Designing a minibinder against a putative HMG aldolase

The target is a putative 4-hydroxy-4-methyl-2-oxoglutarate aldolase from Alcaligenaceae, and the sequence used may be one domain of it. Enzymes of this name split their substrate into two molecules of pyruvate. The binder is a 93-residue minibinder. Every structure and every outcome here is computed, not measured in a laboratory.

Target: MSDVNKRLQVAGASTVCAVLDMLGVSGTIVGLPAVQPGRSFAGPAFTVKASTGPLGTYDPSAFDIAMYADQAGPGQVIAIDAGGAAVSLAGGIAAQASARRGVAAWVVDGGMRDVDELGDTGIPIHVRYGLPVTGRTRVRIDQINGPIVIAGVAVEPMDVLVGDATGIGRVPFSQLDDVVKMADWITGRDRIASRLVSEGVSFSGAFKEATAEYTALHGPLGS

Starting design: MSNRLVLSKDGEKIAEYDFDDIYVSILAGRNGESKELYVAPKSAVNSPAPSKSDFIESEDSIVIELDPDATISKDADSITVTGDDSTATLKRV

Computed backbone of the complex, before any changes:
């Protein structure tokens, strides 16, 4: 997946989500801010489903961070569905360990602790909450690599997540080829428009000229 | 472009699905537990985020069991679970 993932990462979340809209596909994930902006990722989801409750709800053994931090592999994105609960699913050491394994990012619909250490890992971390509430006895890991829901968006184990400072897009496996091709087209067209704007062309003029030029070289969007 | 996925074990086709018609789960347990690949039609599972019991209770689910230390690799058109003596692949055709 490295070539497809690199192309999606270059396109970025905004372009990918625009393509998803054009295809009528649900995939825009909102409400999970980056711990540290300026980092991007694209990679296949390593999905995690967790149940949560008050302190003392679950046996301590029900919460084992190693189930995802030690098992997600190179280029994968750890994606945790904790139902948006204000409880920590991982901390700084787990994030550091996963980064050494080549994990591309974390996407957590729940909480993470040790926010300063998360920022130091060098990989993107998107999480609903930075907070000190421990997961032990509050969290049960129900399933890994199954279907989950992140901030109202379905994420399945074969899906690709694309993210940057703007947000996160989920690309269904069935749409991956179409999304990549369309995202490449928009990215290439946008580079021309950006150059024209830097040369003093108006916004509308730049996009009109860029679209005409890119279409002449590569055909229309979706060809 | 085909909207079809083929489930194979050791290179032999087991089943074929439409992309939008299935759920897939790869249960990777704690240290020492087997990995299990579940595939079931969405029509056979009454949850948008099915649990393990939803897959087990589905009449049309397929389960492939692999070693606890099997690796999960993911490509642009496939997901592969590779154990010591067996490999399961779900691949777009």
């Amino acid at each position: 997946m490295s070539d497809v993932n690199k192309r999606l990462q270059v396109a970025g979340a905004s372009t990918v989500c625009a393509v998803l809209d054009m295809l009528g596909v649900s995939g825009t994930i909102v409400g999970l801010p980056a711990v540290q902006p300026g980092r991007s990722f694209a990679g296949p989801a390593f999905t995690v489903k967790a149940s949560t409750g008050p302190l003392g709800t679950y046996d301590p053994s029900a919460f084992d961070i190693a189930m995802y931090a030690d098992q997600a592999g190179p280029g994968q994105v750890i994606a945790i569905d904790a139902g948006g609960a204000a409880v920590s699913l991982a901390g700084g050491i787990a994030a550091q360990a996963s980064a050494r394994r080549g994990v591309a990012a974390w996407v957590v619909d729940g909480g993470m602790r040790d926010v300063d250490e998360l920022g130091d890992t060098g990989i993107p971390i998107h999480v609903r909450y930075g907070l000190p509430v421990t997961g032990r006895t509050r969290v049960r890991i129900d399933q890994i690599n199954g279907p989950i829901v992140i901030a109202g968006v379905a994420v399945e184990p074969m899906d690709v997540l694309v993210g940057d400072a703007t947000g996160i897009g989920r690309v269904p496996f069935s749409q991956l080829d179409d999304v990549v091709k369309m995202a490449d087209w928009i990215t290439g067209r946008d580079r021309i428009a950006s150059r024209l704007v830097s040369e003093g062309v108006s916004f509308s003029g730049a996009f009109k000229e860029a679209t005409a030029e890119y279409t002449a070289l590569h055909g229309p969007l979706g060809s | 472009m085909s909207n079809r996925l083929v489930l194979s074990k050791d290179g032999e086709k087991i089943a074929e699905y439409d992309f939008d018609d299935i759920y897939v789960s790869i249960l990777a347990g704690r240290n020492g537990e087997s990995k299990e690949l579940y595939v079931a039609p969405k029509s056979a599972v009454n949850s948008p985020a099915p649990s393990k019991s939803d897959f087990i209770e589905s009449e049309d689910s397929i389960v492939i069991e692999l070693d606890p230390d099997a690796t999960i690799s993911k490509d642009a058109d496939s997901i592969t679970v590779t154990g010591d003596d067996s490999t399961a692949t779900l691949k777009r055709v």

The site on the target mixes greasy and polar surface. P147, P157, M158 and F173 offer nonpolar contacts, Q143 and N145 offer hydrogen bonds, and E156 and D177 carry negative charge. The target's N-terminal residues, including S2, V4 and N5, lie at one edge. In the starting model, the binder's strand 3 (Y23 to A28) runs along target residues 143 to 147, L5 and F19 cover F173, and K42 forms a salt bridge with E156. Each variant below is compared with the working design, the best so far.

1. The first variant is A49Y, in a binder loop. A49 makes only slight contact with the target's P147, I148 and V149. The variant scores about level with the working design, which stays as it is. Y49 does pack against I148 and V149, so the larger aromatic ring finds a surface. The contacts don't explain why this brings no predicted gain.

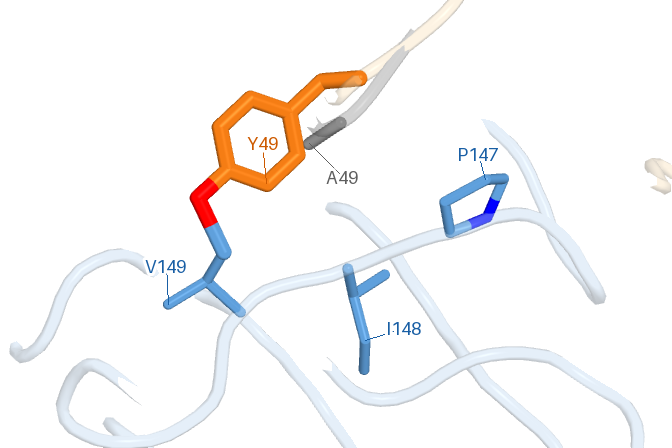
Close-up of A49Y near target residues P147, I148 and V149, with the old side chain in gray, the new one in orange and the target in blue. These views use one predicted model apiece and draw its polar contacts as dashes; a bond that most other predictions lack is treated as absent in the text.

2. The next variant is R30N/K74W/A76S. R30, in a loop, brushes the target's A62. K74, on strand 6, packs against P44, and its side chain hydrogen-bonds to the backbone of A45 and P157. A76 sits against V4. The variant is inferior by the score and is not kept. The model gives no reliable placement for the new side chains. Tryptophan cannot replace lysine's charge, which may matter in this pose, but the three mutations cannot be separated.

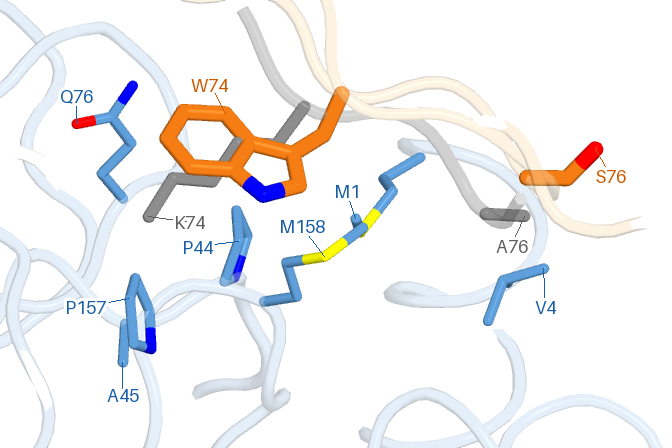
K74W and A76S laid onto the earlier design's pose, near target residues P44, A45, P157 and V4.

3. L5W changes a single residue on strand 1, where L5 packs against the target's F173. It is predicted to bind more weakly, so L5 stays. The new contacts cannot be read with confidence. Tryptophan is much larger than leucine, and a likely reason is that the space beside F173 doesn't suit the extra bulk.

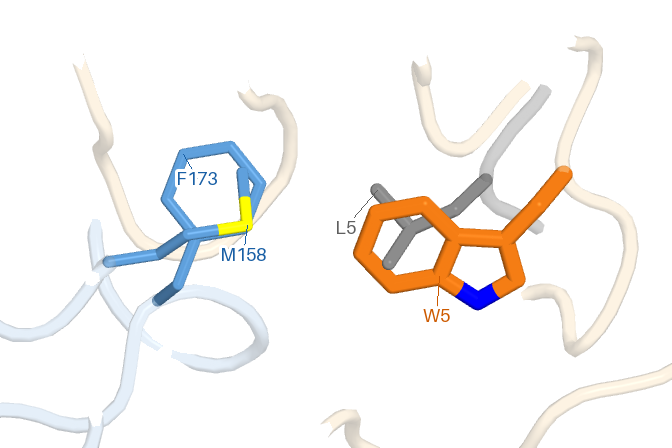
L5W laid onto the earlier design's pose, near target residues M158 and F173.

4. R30Q/A76V/S78W returns to two loop positions and adds S78 on strand 7, which lightly touches the target's M158 and F173. R30 and A76 still have their slight contact with A62 and their packing on V4. By the score, the variant is on a par with the working design, which remains unchanged. V76 now packs on V160 and L176, Q30 grazes S61, A62 and I141, and K74 gains packing on A45. W78 only skims M158, so its large ring probably adds little.

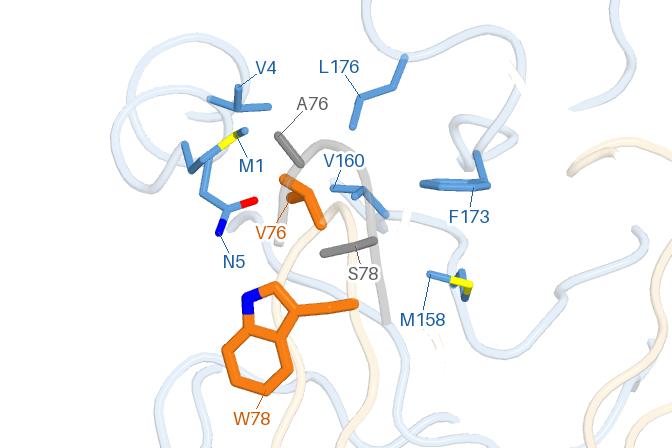
A76V and S78W near target residues V4, M158, V160 and L176.

5. L5Y/A76M/I79Y alters three nonpolar residues. L5 packs on the target's F173, A76 on V4, and I79, on strand 7, on M158. Prediction puts this variant behind the working design, and none of its mutations is carried forward. The modelled interface is too uncertain to assign new contacts. Tyrosine at position 5 is bulkier and more polar than leucine, which may suit F173 less well, though the other two mutations could also contribute.

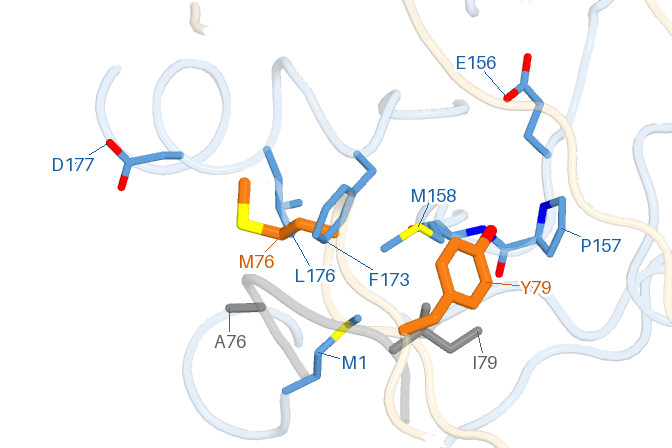
I79Y and A76M laid onto the earlier design's pose, near target residues M158, V4 and L176.

6. K52D/K74R/A76P combines a helix position, a strand position and a loop position. K52's backbone hydrogen-bonds to the target's Q143, K74 holds P44 and the backbone of A45 and P157, and A76 packs on V4. The variant is predicted to bind more weakly, and the working design stands. Its pose is not trustworthy enough to describe. Proline restricts the backbone, so A76P may disturb the loop, but nothing here isolates it.

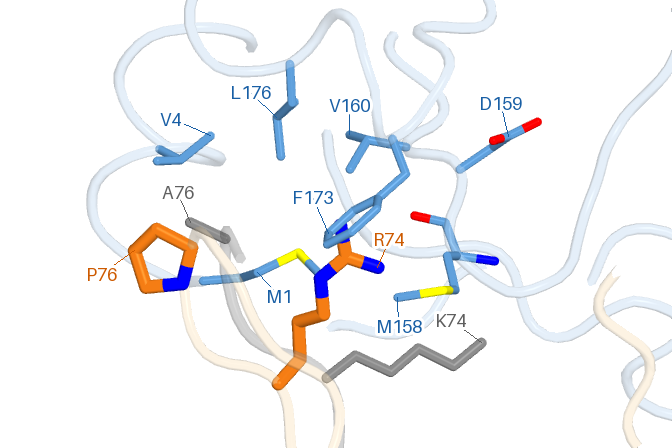
K74R and A76P laid onto the earlier design's pose, near target residues V4, M158 and L176.

7. S25D/P50L/K52L affects three residues that all reach the target's Q143. S25, on strand 3, hydrogen-bonds to it, while P50 and K52 do so through their backbones, and P50 also packs on P147. The score ranks this variant lower, so all three original residues stay. No new contact can be trusted. Aspartate brings a negative charge to a spot where serine is neutral, which is one possible cause among the three mutations.

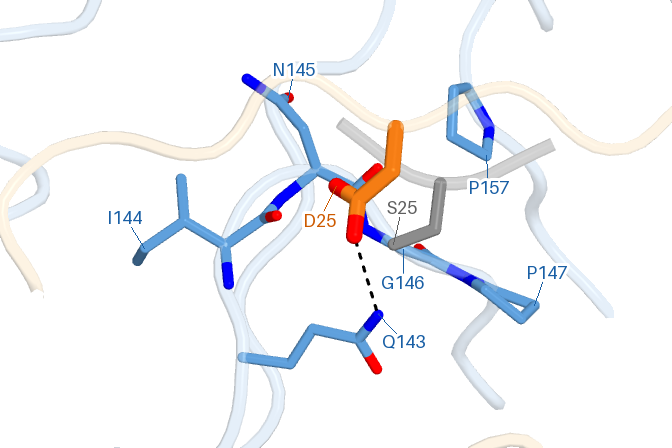
S25D near target residues Q143, N145, G146 and P147.

8. Y23D/V24F/F55W changes a patch around the target's P147. Y23, on strand 3, and F55, on helix 1, both pack on that proline, while V24 lightly touches N145, G146, P147 and P157. The result is a near tie, and the working design is retained. F24 packs on P157 and M158, W55 has only loose contact with P147, and D23 lies close to E156, a residue of like charge. Better packing by F24 may offset losses at its neighbors, though the variant doesn't test them apart.

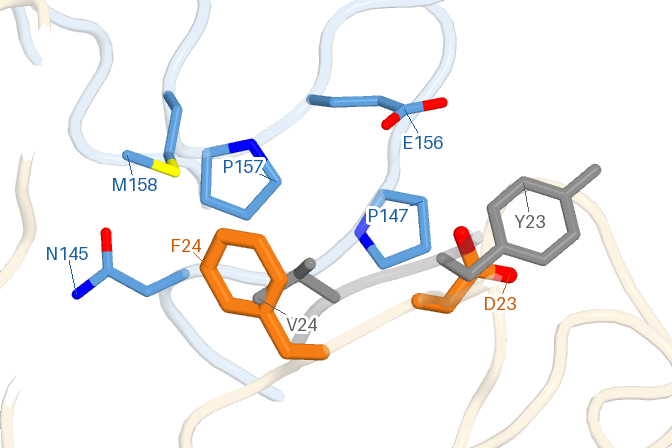
V24F and Y23D near target residues P147, E156, P157 and M158.

9. I26R places a long, charged side chain in the middle of strand 3. I26 packs on the target's N145 and pairs with it backbone to backbone. The variant is inferior by the score, so isoleucine remains. The model offers no dependable view of R26. A plausible reason is that arginine's size and charge fit poorly where a compact nonpolar residue sits.

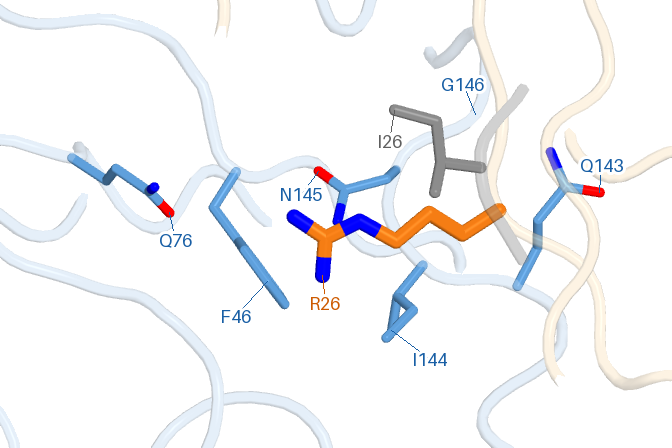
I26R laid onto the earlier design's pose, near target residues Q143, I144 and N145.

10. S25A removes a hydroxyl group from strand 3, and with it the hydrogen bond from S25 to the target's Q143. The variant is predicted to bind more tightly, and it becomes the working design. A25 makes only light contact with N145, G146 and P147. The contacts alone don't explain the gain, since a hydrogen bond is lost. Perhaps a small nonpolar side chain simply suits this close-packed spot better than a polar one.

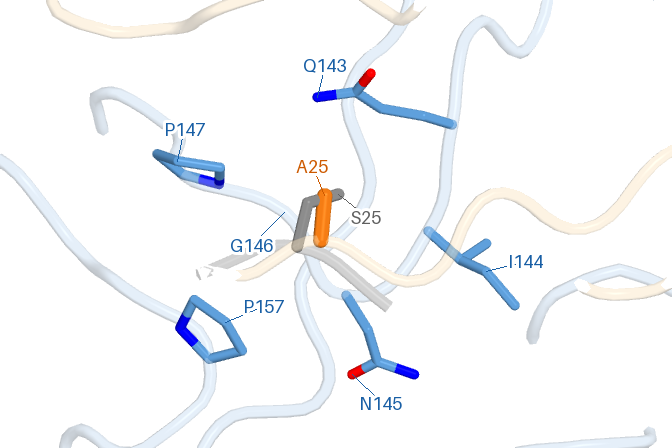
S25A near target residues Q143, N145, G146 and P147.

11. I26Y/R30F/S73H is built on the S25A design. I26 still pairs with and packs on the target's N145, R30 now hydrogen-bonds to the backbone of I141, and S73, on strand 6, grazes Q76. The variant is predicted to bind far more weakly and is dropped. Its contacts are unresolved. Phenylalanine's side chain cannot hydrogen-bond to I141 as arginine's does, which may account for part of the loss.

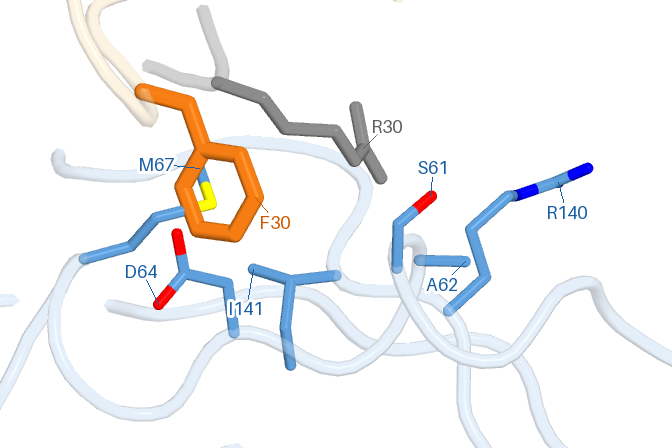
R30F laid onto the earlier design's pose, near target residues A62, M67 and I141.

12. F19L/D75Y/R92N spans three separate places. F19 packs on the target's F173 and S174, D75 has no steady target contact, and R92, on strand 8, packs on F173 and forms a salt bridge with D177. The score falls a long way, and the working design is unchanged. The new side chains cannot be placed with confidence. Asparagine has no charge to pair with D177, so the lost salt bridge is a reasonable suspect, but not a proven one.

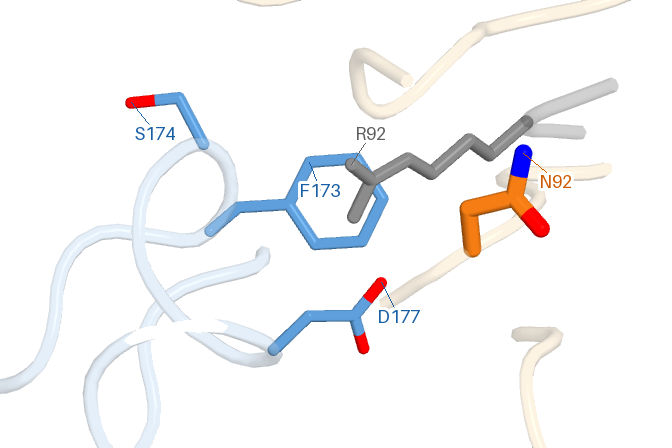
R92N laid onto the earlier design's pose, near target residues F173, S174 and D177.

13. R30F now appears alone, replacing the arginine that hydrogen-bonds to the backbone of the target's I141. It is predicted to bind more weakly, so R30 is kept. F30 has only faint contact with M67 and I141. The aromatic ring apparently doesn't make up for the lost hydrogen bond.

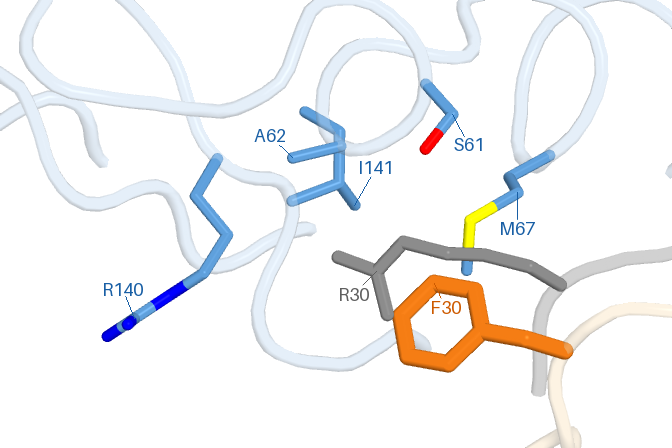
R30F near target residues A62, M67 and I141.

14. L27A/K74E/A76G trims two side chains and reverses a charge. L27, on strand 3, packs on the target's Q143. K74 packs on P44 and hydrogen-bonds to N145 as well as to the backbone of A45 and P157. A76 now packs on M1. This variant is far inferior by the score, and it goes no further. The interface can't be modelled with confidence. Swapping lysine's positive charge for a negative one may upset its several contacts, though the trimmed side chains could matter too.

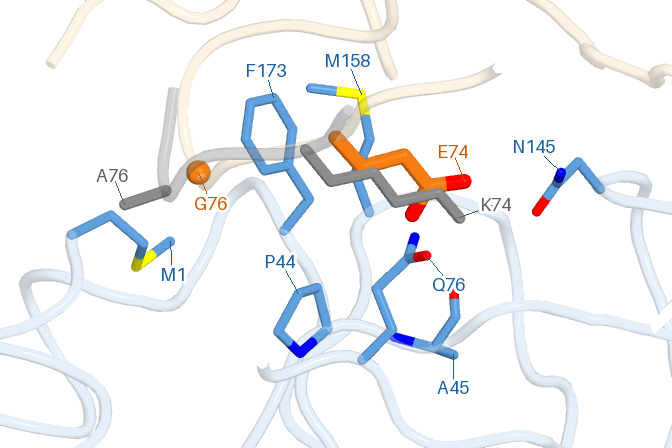
K74E and A76G near target residues M1, P44, A45 and N145.

15. I22L/A25I/K42S mixes two strand 3 positions with a loop. I22 lightly touches the target's E156, A25 lightly touches N145, G146 and P147, and K42 forms a salt bridge with E156. The predicted binding is much weaker, and the working design holds. No clear contacts emerge. Serine carries no charge to pair with E156, a likely contributor that this combination cannot single out.

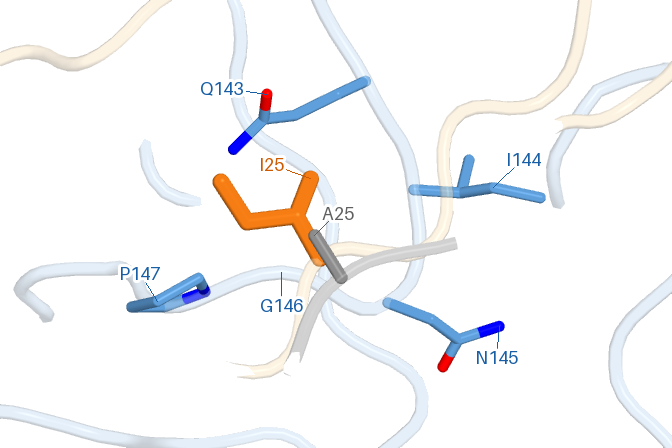
A25I laid onto the earlier design's pose, near target residues N145, G146 and P147.

16. A76D adds a negative charge to the loop after strand 6, where A76 packs on the target's M1. The score barely distinguishes the variant from the working design, which stays in place. D76 packs on V4 instead of M1. One nonpolar contact seems to stand in for another, with no sign yet that the charge is used.

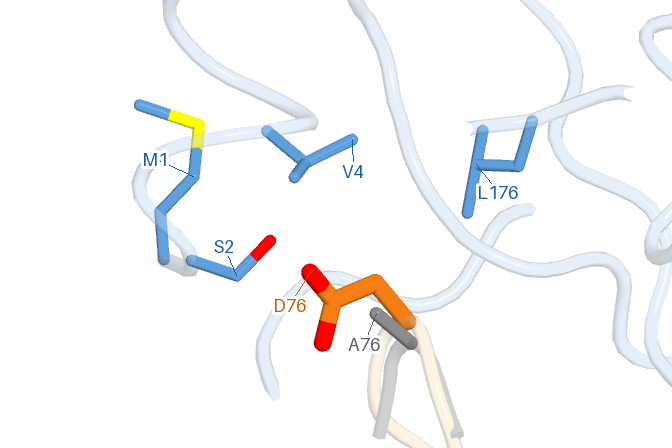
A76D near target residues M1, S2, V4 and L176.

17. K74G removes an entire side chain from strand 6. K74 packs on the target's P44 and hydrogen-bonds to N145 and to the backbone of A45 and P157. The variant is predicted to bind far more weakly, so lysine remains. The model is unsure of the resulting pose. Glycine has no side chain to make those contacts, which probably explains much of the drop.

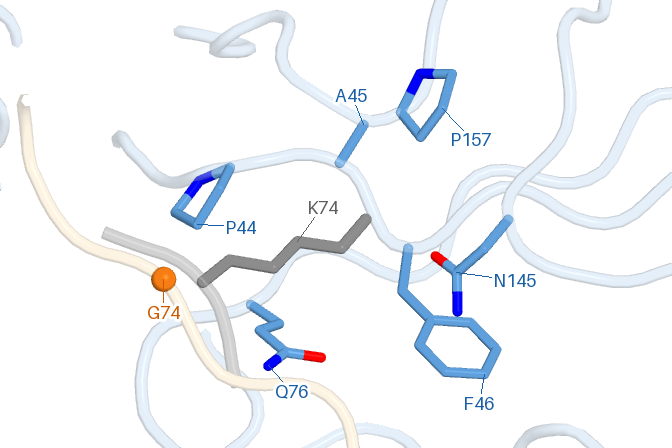
K74G laid onto the earlier design's pose, near target residues P44, A45, N145 and P157.

18. F19R/K74G/A76D joins a new mutation to two already seen singly. F19 packs on the target's F173 and S174, K74 keeps its packing and hydrogen bonds, and A76 rests on M1. The variant is predicted to bind far more tightly and becomes the working design. R19 forms a salt bridge with E156, hydrogen-bonds to the backbone of P157 and still packs on F173. D76 hydrogen-bonds to S2 and N5 and packs on P44, while G74 only grazes Q76. The whole pose shifts: M1 gains contacts with L176 and D177, N3 packs on S174, I26 gives up its contacts with N145, and K35 loses its hydrogen bond to Q71. Opposite charges meeting at R19 and E156 may help, but F19R is never tested alone, so the gain belongs to the combination.

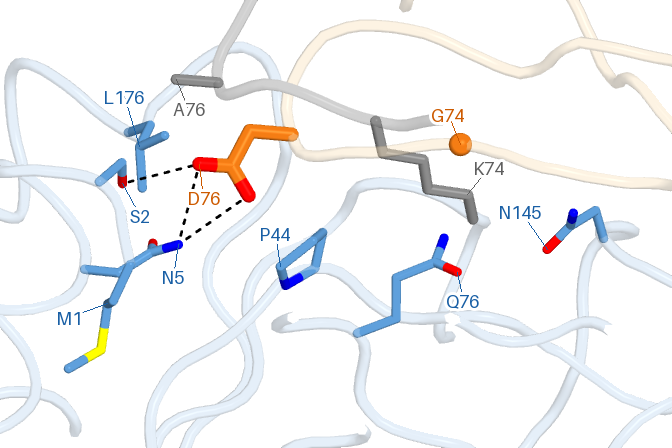
A76D and K74G near target residues S2, N5, P44, Q76 and N145.

The best design overall is this last one, which differs from the start by S25A/F19R/K74G/A76D. It is predicted to bind far more tightly than the starting design, through an interface modelled with confidence. I26 now pairs with the backbone of the target's I144.

Final design: MSNRLVLSKDGEKIAEYDRDDIYVAILAGRNGESKELYVAPKSAVNSPAPSKSDFIESEDSIVIELDPDATISGDDDSITVTGDDSTATLKRV

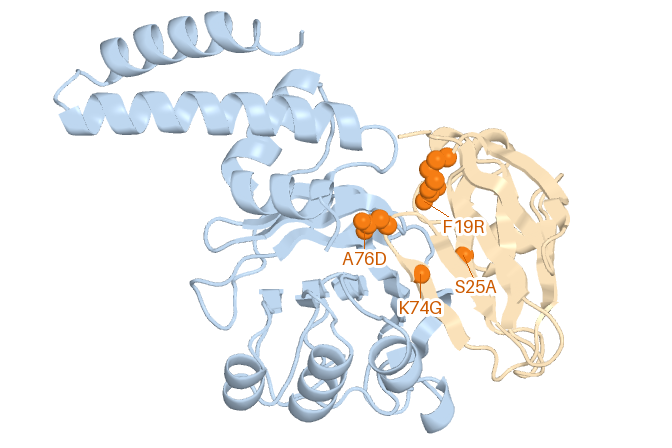
The whole final complex, with the target in pale blue, the binder in pale orange and the side chains that differ from the start as orange spheres.

What this target wants from a binder

The predictions favor a nonpolar core with charges placed at its edges. On the binder, L5 should stay a leucine against the target's F173: tryptophan alone scores worse, and tyrosine does so in a combination. Position 26 favors isoleucine over arginine, and probably over tyrosine. Position 25 favors a small, neutral residue. Alanine beats serine there, while aspartate and isoleucine appear only in losing combinations. Y23, P50 and F55 cover P147, but that patch seems to tolerate some exchange.

Positive charge suits the area facing E156 and D177. K42 and R19 both pair with E156 in the final model, and R92 packs on F173. Losing K42 or R92 coincides with large drops, though always alongside other mutations. R30 is better kept than replaced by phenylalanine.

Positions 74 and 76 depend on their surroundings. K74G alone is predicted to be very harmful, yet it is part of the best design, where the pose has shifted. A76D alone changes little, but in that new pose it reaches S2 and N5. The predictions therefore favor treating F19R, K74G and A76D as a set. What to avoid is extra bulk beside F173, charge in the middle of strand 3, and the loss of lysine 74 without the changes that accompany it here.